Design review of a minibinder for a HAD family hydrolase

The target, a HAD family hydrolase from Gammaproteobacteria (possibly one domain of it): MVLTQTYSTTAYKLVIFDFDGTLADSFPFFVSTINHLADMHSFKKIYLDEVESFREISSREIMKNLGIPVWKLPAITQSFIKLMKVNSSKIPLFDHTDEMLAHLNEHGITVGLVSSNGYENVTSVLGSSCRYFSYFECGASFFGKASRLKQL

The starting binder, 69 residues long: MRTLTLRSPSRDPSEPRIVITVDPEAGRLTGRYYPPNDPVPVEVVFTVELTDDPDVIIVTDPIARRRVQ

Predicted structure:
Amino acid sequence: MVLTQTYSTTAYKLVIFDFDGTLADSFPFFVSTINHLADMHSFKKIYLDEVESFREISSREIMKNLGIPVWKLPAITQSFIKLMKVNSSKIPLFDHTDEMLAHLNEHGITVGLVSSNGYENVTSVLGSSCRYFSYFECGASFFGKASRLKQL
Amino acid sequence: MRTLTLRSPSRDPSEPRIVITVDPEAGRLTGRYYPPNDPVPVEVVFTVELTDDPDVIIVTDPIARRRVQ
Repeated sequence: MVLTQTYSTTAYKLVIFDFDGTLADSFPFFVSTINHLADMHSFKKIYLDEVESFREISSREIMKNLGIPVWKLPAITQSFIKLMKVNSSKIPLFDHTDEMLAHLNEHGITVGLVSSNGYENVTSVLGSSCRYFSYFECGASFFGKASRLKQL
Repeated sequence: MRTLTLRSPSRDPSEPRIVITVDPEAGRLTGRYYPPNDPVPVEVVFTVELTDDPDVIIVTDPIARRRVQ
């Protein structure tokens, strides 16, 4: 056991991470599938020259830019989750994600995850990095992260 | 909540090092990753969302990713 000698454990007791776009570099997969989703759910397609403008905005802002009504989001999300489940081995974590999570653990900080993605996708993509997490709250998109945090 | 800095215990430049800074007032978590024997870190800046519990934070979409500062 490595003793943590900092008082960081008393400053933050829990750090909660989002998954897609935060820990998982799923944006290239999203780009590769979005036009199939557009055919399935009847919304505007993305062209390659638009990709960089979408990388750093929220999923909700992307859907607005594509003209997607909010009521379609649950079905589109489920289709995306299903596509990712079949292709989860192709989704990398961002560089240094494992090192960051390990570093938080080494300082005695409890780490959790909240995601609208499915538990199977999250754990498959995280792989061995799952060992750093004390809590997983998956499938929570339309209730919001704050609602799920009350259960932790 | 105050800025918190979490540093790797090793200062050996031949080993990879990580510095994580949490600044809840600015709403940011920054990871600086120093590859072995490379003075140019990789920096990732995440958005931090506060919760009802001041000791619990949510880390979301990165704002920036760059190699040179």

The site combined the target's strand from Leu14 to Phe17, the loops around Tyr12, Thr22 and Phe94, and the helix bearing Met100, His103 and His107. The binder's fifth strand paired with the target's strand through backbone hydrogen bonds, while its first two strands lay against the helix and Tyr12. All structures and binding outcomes here were computed, and none was measured. Each mutant was compared with the parent sequence, meaning the best design up to that point.

The first mutant, L29I/D55E, was a much poorer predicted binder. Binder Leu29 had only grazed target Met100, while binder Asp55 had made backbone hydrogen bonds with target Lys13 and Leu14. Both edits were chemically mild, yet the mutant could not be placed reliably on the target, and their effects could not be separated.

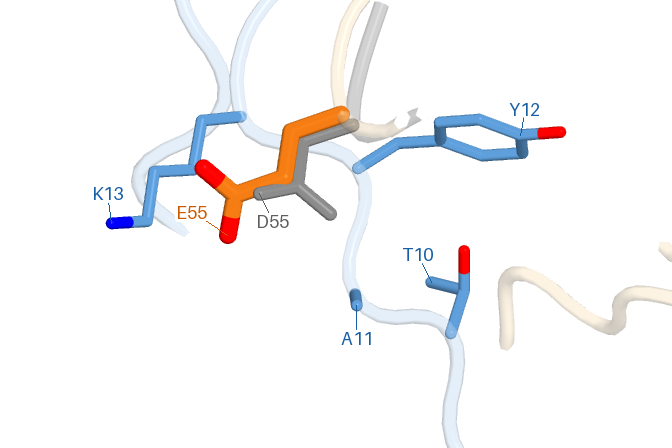
D55E near target Tyr12 and Lys13, with the old side chain gray, the new one orange and target residues blue, as in the other close-ups. The close-ups each come from a single predicted structure, whose polar contacts are dashed; the discussion ignores those that don't recur across predictions.

I18V/I57V brought a large predicted loss. Each edit removed a methyl group, but binder Val18 still touched target Glu99 and His103, and binder Val57 kept its packing on target Tyr12 and Val15 and its strand pairing. Binder Val56 lost contact with target Lys13. The smaller side chains may have filled the interface less snugly.

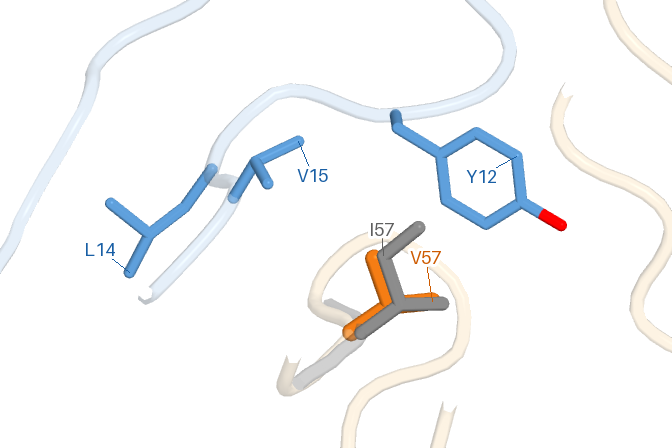
I57V with target Tyr12, Leu14 and Val15.

V59K/D61L was predicted to weaken binding greatly, and gave no dependable complex. Binder Val59 had paired with the backbone of target Ile16 and Asp18 and rested on Phe17, while binder Asp61 had made a backbone hydrogen bond to target Thr22. Putting a charged lysine against an aromatic ring was a plausible cost, although the leucine could also have contributed.

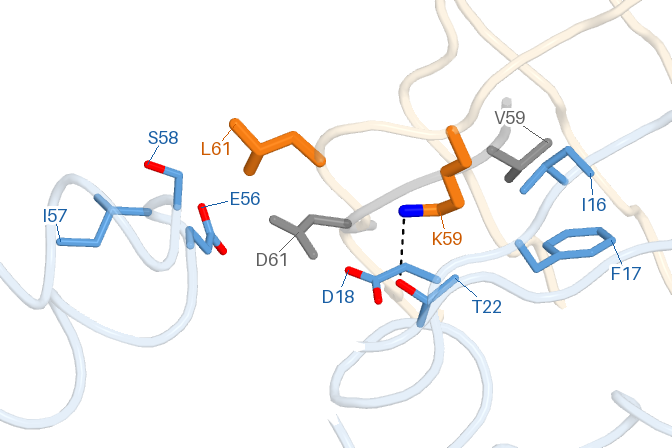
V59K/D61L with target Ile16, Phe17, Asp18 and Thr22.

I57V on its own was expected to be a weaker binder. The valine again kept the isoleucine's partners, but target Lys13 lost its salt bridge with binder Asp53 and its contact with binder Val56. A new contact between binder Pro24 and target Tyr12 did not compensate. Isoleucine's extra bulk probably helped seat this strand, and the larger loss in the earlier pair suggested that I18V had added a cost there.

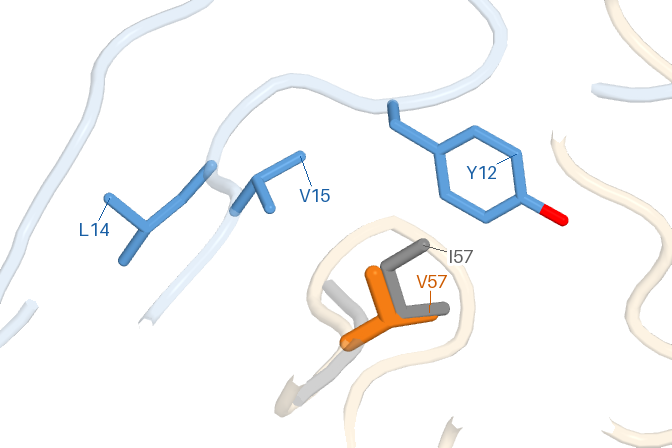
I57V with target Tyr12, Leu14 and Val15.

With L6N, the predicted loss was large. Binder Leu6 had packed against target His107 and made a backbone hydrogen bond to His103, whereas the mutant had no convincing bound arrangement. Asparagine is shorter and polar, and was probably a poor cover for this face of the helix.

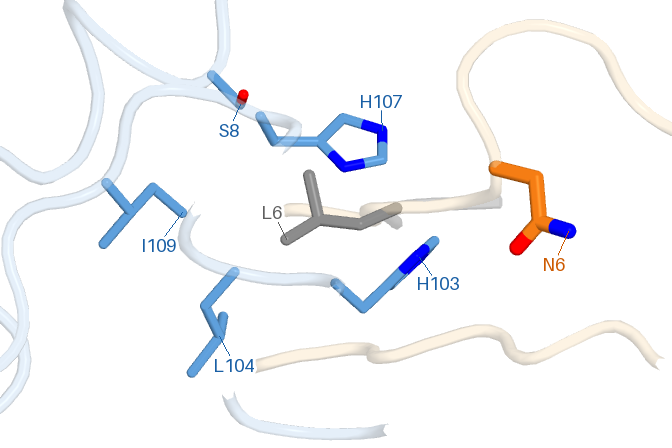
L6N, laid onto the parent's pose, with target His103, Leu104, His107 and Ile109.

R2E was expected to hurt. Binder Arg2 had only brushed target Tyr12, and the glutamate made no lasting contact. Target Lys13 traded its salt bridge from binder Asp53 to Asp55 and lost its packing with binder Val56. The charge reversal may have acted indirectly, since the residue's own contacts explained little.

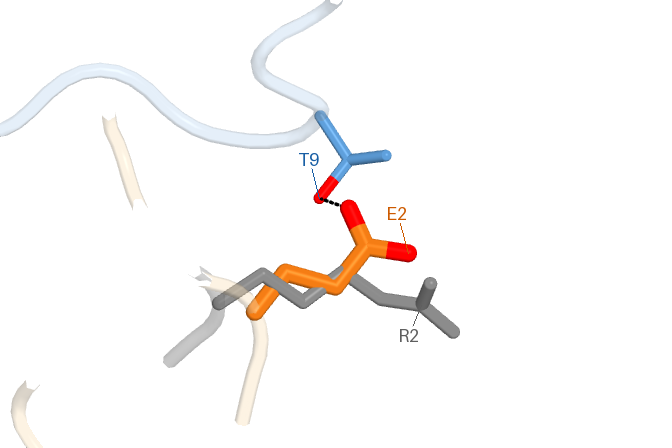
R2E with target Thr9.

D55Q left predicted binding about the same. Binder Gln55 kept the aspartate's backbone hydrogen bonds with target Lys13 and Leu14, along with its packing on Lys13. A position that binds through its backbone can often change side chains, and this one appeared not to need a negative charge. The parent sequence was retained.

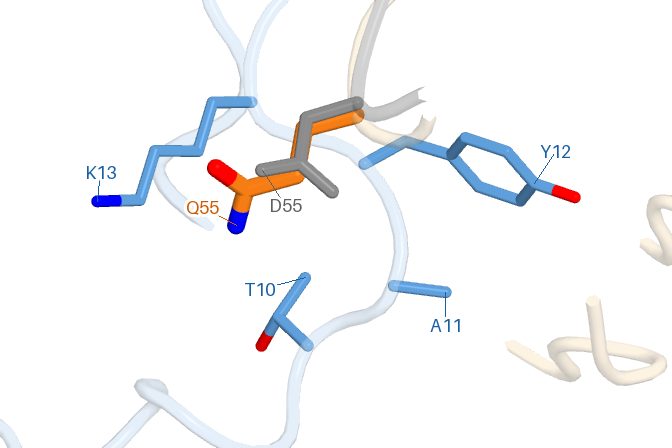
D55Q with target Ala11, Tyr12 and Lys13.

L6M made no appreciable difference to predicted binding, and was not carried forward. Binder Met6 preserved the contacts with target His103 and His107 and also reached Leu104 and Ile109, so touching more residues did not in itself bring a gain. Taken with L6N, this suggested that the position needed a sizeable hydrophobic side chain, with some freedom of shape.

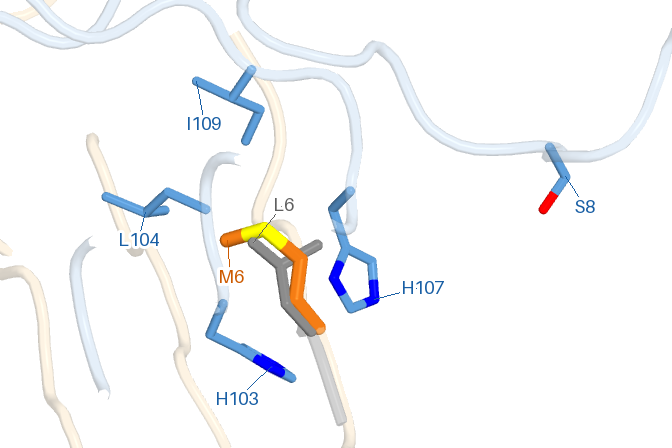
L6M with target His103, Leu104, His107 and Ile109.

M1L/P54F was a far poorer predicted binder. Binder Met1 had lain on target Ala11 and Tyr12, and the leucine made no stable contact. Binder Phe54 only skimmed those residues, much as the proline had skimmed Tyr12. Binder Asp53 and Val56 both lost their side-chain contacts with target Lys13. Either the lost terminal packing or a loop loosened by removing proline could have been responsible.

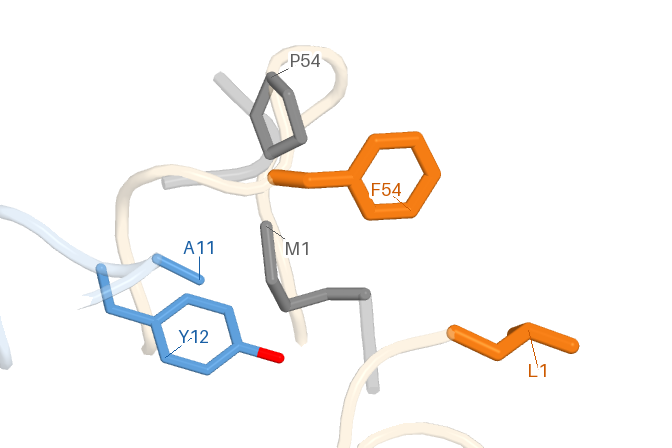
M1L/P54F with target Ala11 and Tyr12.

R2I/I20S produced a large predicted loss and no trustworthy complex. Binder Arg2 had been peripheral, but binder Ile20 had packed against target Met100, His103 and Leu104. A small, polar serine would leave that largely hydrophobic patch poorly covered. It was the likelier cause, though unproven, particularly as R2E had shown that position 2 could matter.

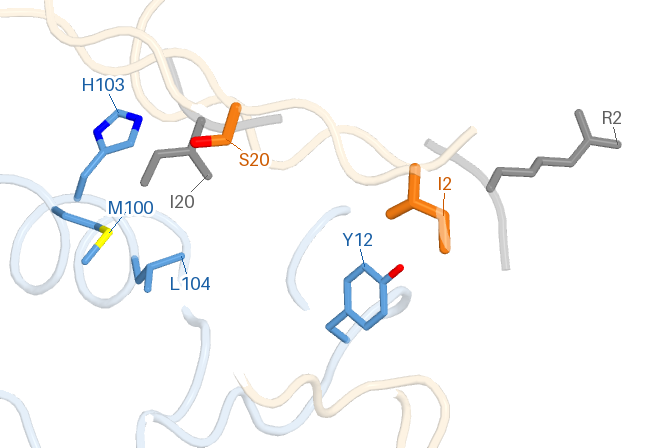
R2I/I20S, laid onto the parent's pose, with target Tyr12, Met100, His103 and Leu104.

D53P was expected to hurt badly. The binder's proline could not replace the aspartate's salt bridge with target Lys13, and made no persistent contact. Binder Val56 also came away from Lys13, and the backbone hydrogen bond to target Thr22 moved from binder Asp61 to Thr60. Besides removing a charge, proline may have distorted the loop leading into the paired strand.

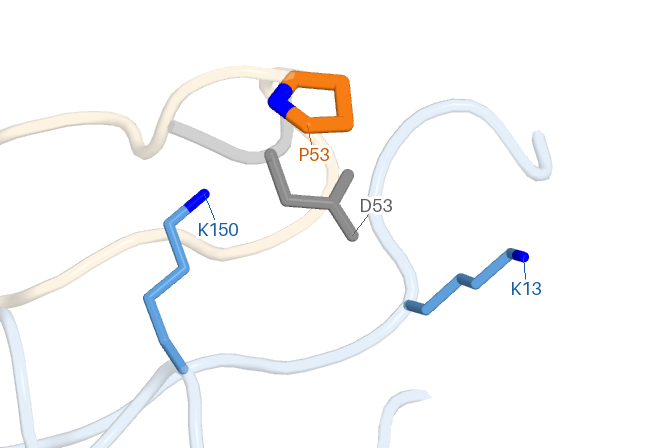
D53P with target Lys13 and Lys150.

L4F was predicted to weaken binding sharply. Binder Leu4 had packed on target Ser8 and Tyr12, while the phenylalanine touched Ala11 and Tyr12. Binder Leu6 lost its hydrogen bond to target His103, and binder Asp53 and Val56 lost their side-chain contacts with target Lys13. These scattered changes suggested that the ring was too bulky and shifted the binder.

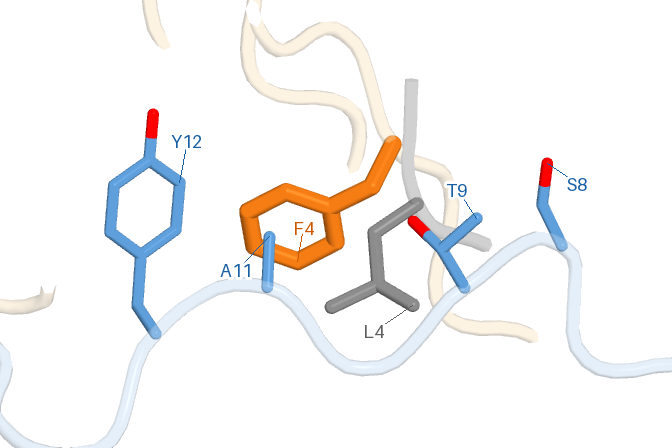
L4F with target Ser8, Ala11 and Tyr12.

R7E/D61E gave a predicted gain and became the parent sequence. Binder Arg7 had had only marginal contact with target His103 and His107, whereas Glu7 made a backbone hydrogen bond to His107. Binder Glu61 kept the backbone hydrogen bond to target Thr22 but no longer held a negative charge close to target Asp18, perhaps because its longer side chain could turn away. The new bond and the eased repulsion were both plausible benefits, and neither edit was tested alone.

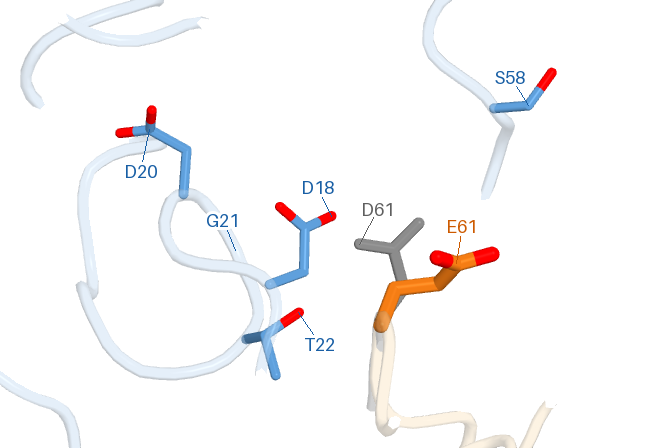
D61E with target Asp18, Asp20, Gly21 and Thr22.

V42D, made on this new parent, was expected to be a stronger binder. Binder Val42 had simply packed on target His96, and the aspartate kept that contact while adding a hydrogen bond. A carboxylate is a good acceptor for a histidine ring's NH group, which probably accounted for the gain. The parent sequence now carried R7E/V42D/D61E.

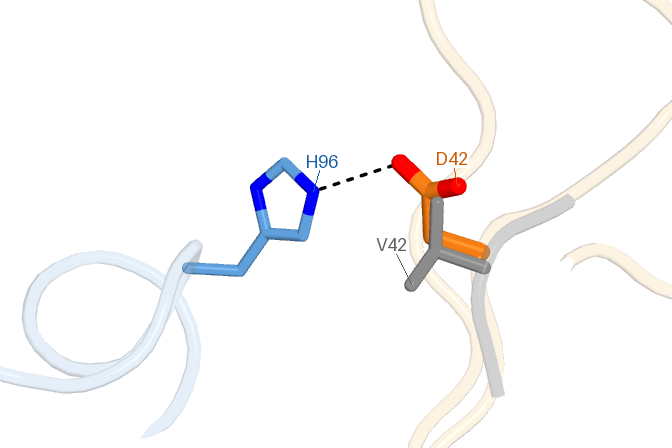
V42D with target His96.

D52E/I58T was a poorer predicted binder. Binder Asp52 had only just reached target Lys150, and the glutamate made no regular contact. Binder Thr58 touched target Ile16 as well as the isoleucine's partner, Leu149, while binder Met1 left target Tyr12. A hydroxyl group may have been unsuited to those two hydrophobic neighbours, but the edits were not separated.

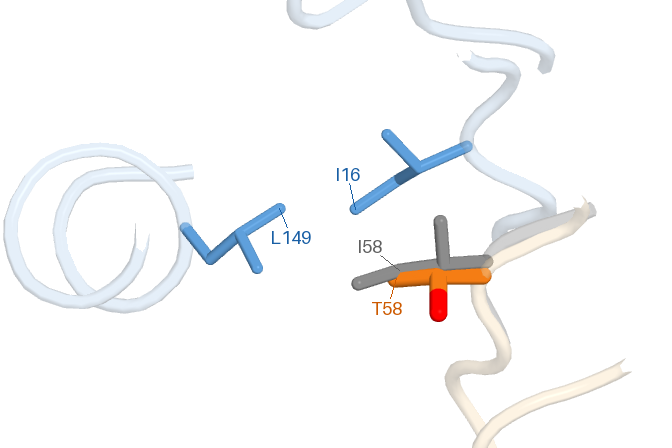
I58T with target Ile16 and Leu149.

For R65I, the prediction was a large loss. In the parent sequence, binder Arg65 packed on target Phe94 and hydrogen bonded to the backbone of Thr22. Isoleucine kept the packing but had no side-chain donor for that bond, a likely source of the loss. Binder Met1 and Val56 also lost their respective contacts with target Tyr12 and Lys13.

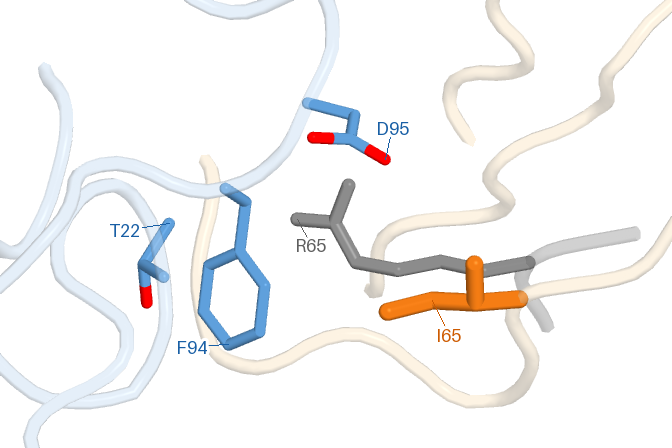
R65I with target Thr22, Phe94 and Asp95.

R65Q was also predicted to weaken binding. The binder's glutamine held on to neither target Thr22 nor Phe94, and binder Met1 again left target Tyr12. Glutamine can donate hydrogen bonds, but it is neutral and shorter than arginine, so polarity alone appeared insufficient. The contacts did not explain why its loss was smaller than isoleucine's.

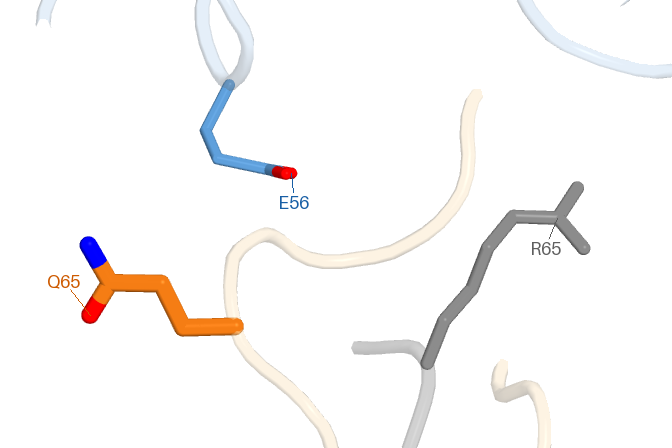
R65Q, with the parent binder laid onto the new pose, and target Glu56.

T5L/R65M was expected to be a much weaker binder. Binder Leu5 gained packing on target Thr6, where the threonine had had no consistent partner. Binder Met65 stayed on target Phe94 but lacked the hydrogen bond to Thr22, and binder Met1 lost contact with target Tyr12. The result fitted a need for arginine at position 65, although T5L might have shared in the loss.

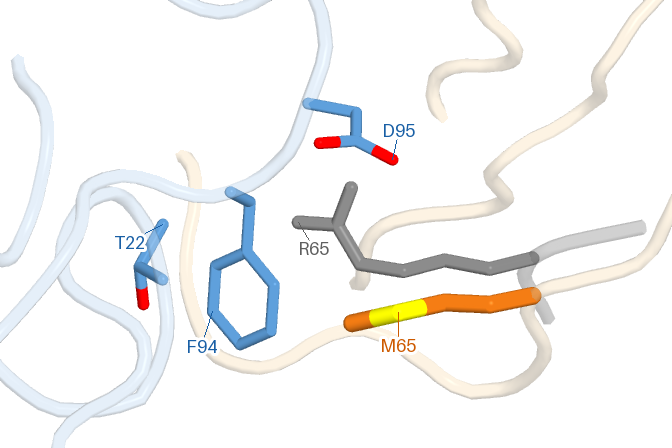
R65M with target Thr22, Phe94 and Asp95.

I18T/F46Y left predicted binding essentially unchanged, so the parent sequence stayed. Binder Thr18 still packed on target His103 but lost the isoleucine's contact with Glu99 and its backbone hydrogen bond to His103. Binder Tyr46 lay on target Thr22 and Met100 as the phenylalanine had, and binder Tyr33 picked up target Glu99. The edits may have been harmless or may have offset each other. Binder Met1 left target Tyr12 here too, so that contact alone was a doubtful explanation for the preceding losses.

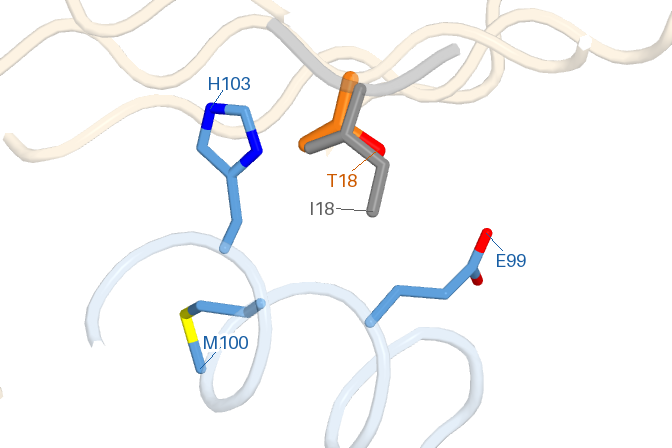
I18T with target Glu99, Met100 and His103.

The best design overall carried R7E/V42D/D61E. It was a far better predicted binder than the starting design, and its interface was modelled with confidence.

Its sequence: MRTLTLESPSRDPSEPRIVITVDPEAGRLTGRYYPPNDPVPDEVVFTVELTDDPDVIIVTEPIARRRVQ

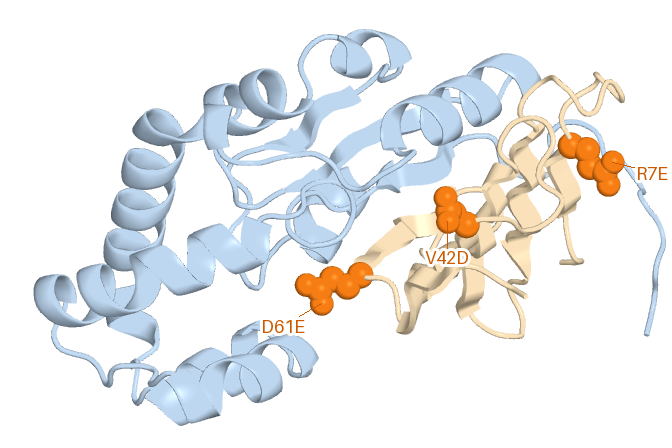
The final complex, with the target pale blue, the binder pale orange and the side chains changed by R7E/V42D/D61E as orange spheres.

For this target, the predictions favored a binder whose residues 55 to 59 paired with the target's backbone from Lys13 to Asp18, with hydrophobic side chains along the paired strand. Isoleucine was preferred to valine at binder position 57, while position 55 accepted aspartate or glutamine. Against the target's helix, they favored leucine or methionine at binder position 6 and, on less direct evidence, isoleucine at 20. Leucine suited binder position 4 beside target Tyr12.

Around that packing, the predictions favored specific polar partners: binder Asp53 for target Lys13, binder Asp42 for target His96, and binder Arg65 to span target Phe94 and the backbone of Thr22. Glutamates at binder positions 7 and 61 were favored as a pair, with a backbone hydrogen bond to target His107 and less charge crowding at target Asp18. The changes to avoid were a bulky ring at binder position 4, a short polar residue at 6, a charge reversal at 2, proline at 53, and any of the tested replacements for Arg65. Polar or charged residues at binder positions 20, 58 and 59 were also suspect, although each was tried only alongside another edit.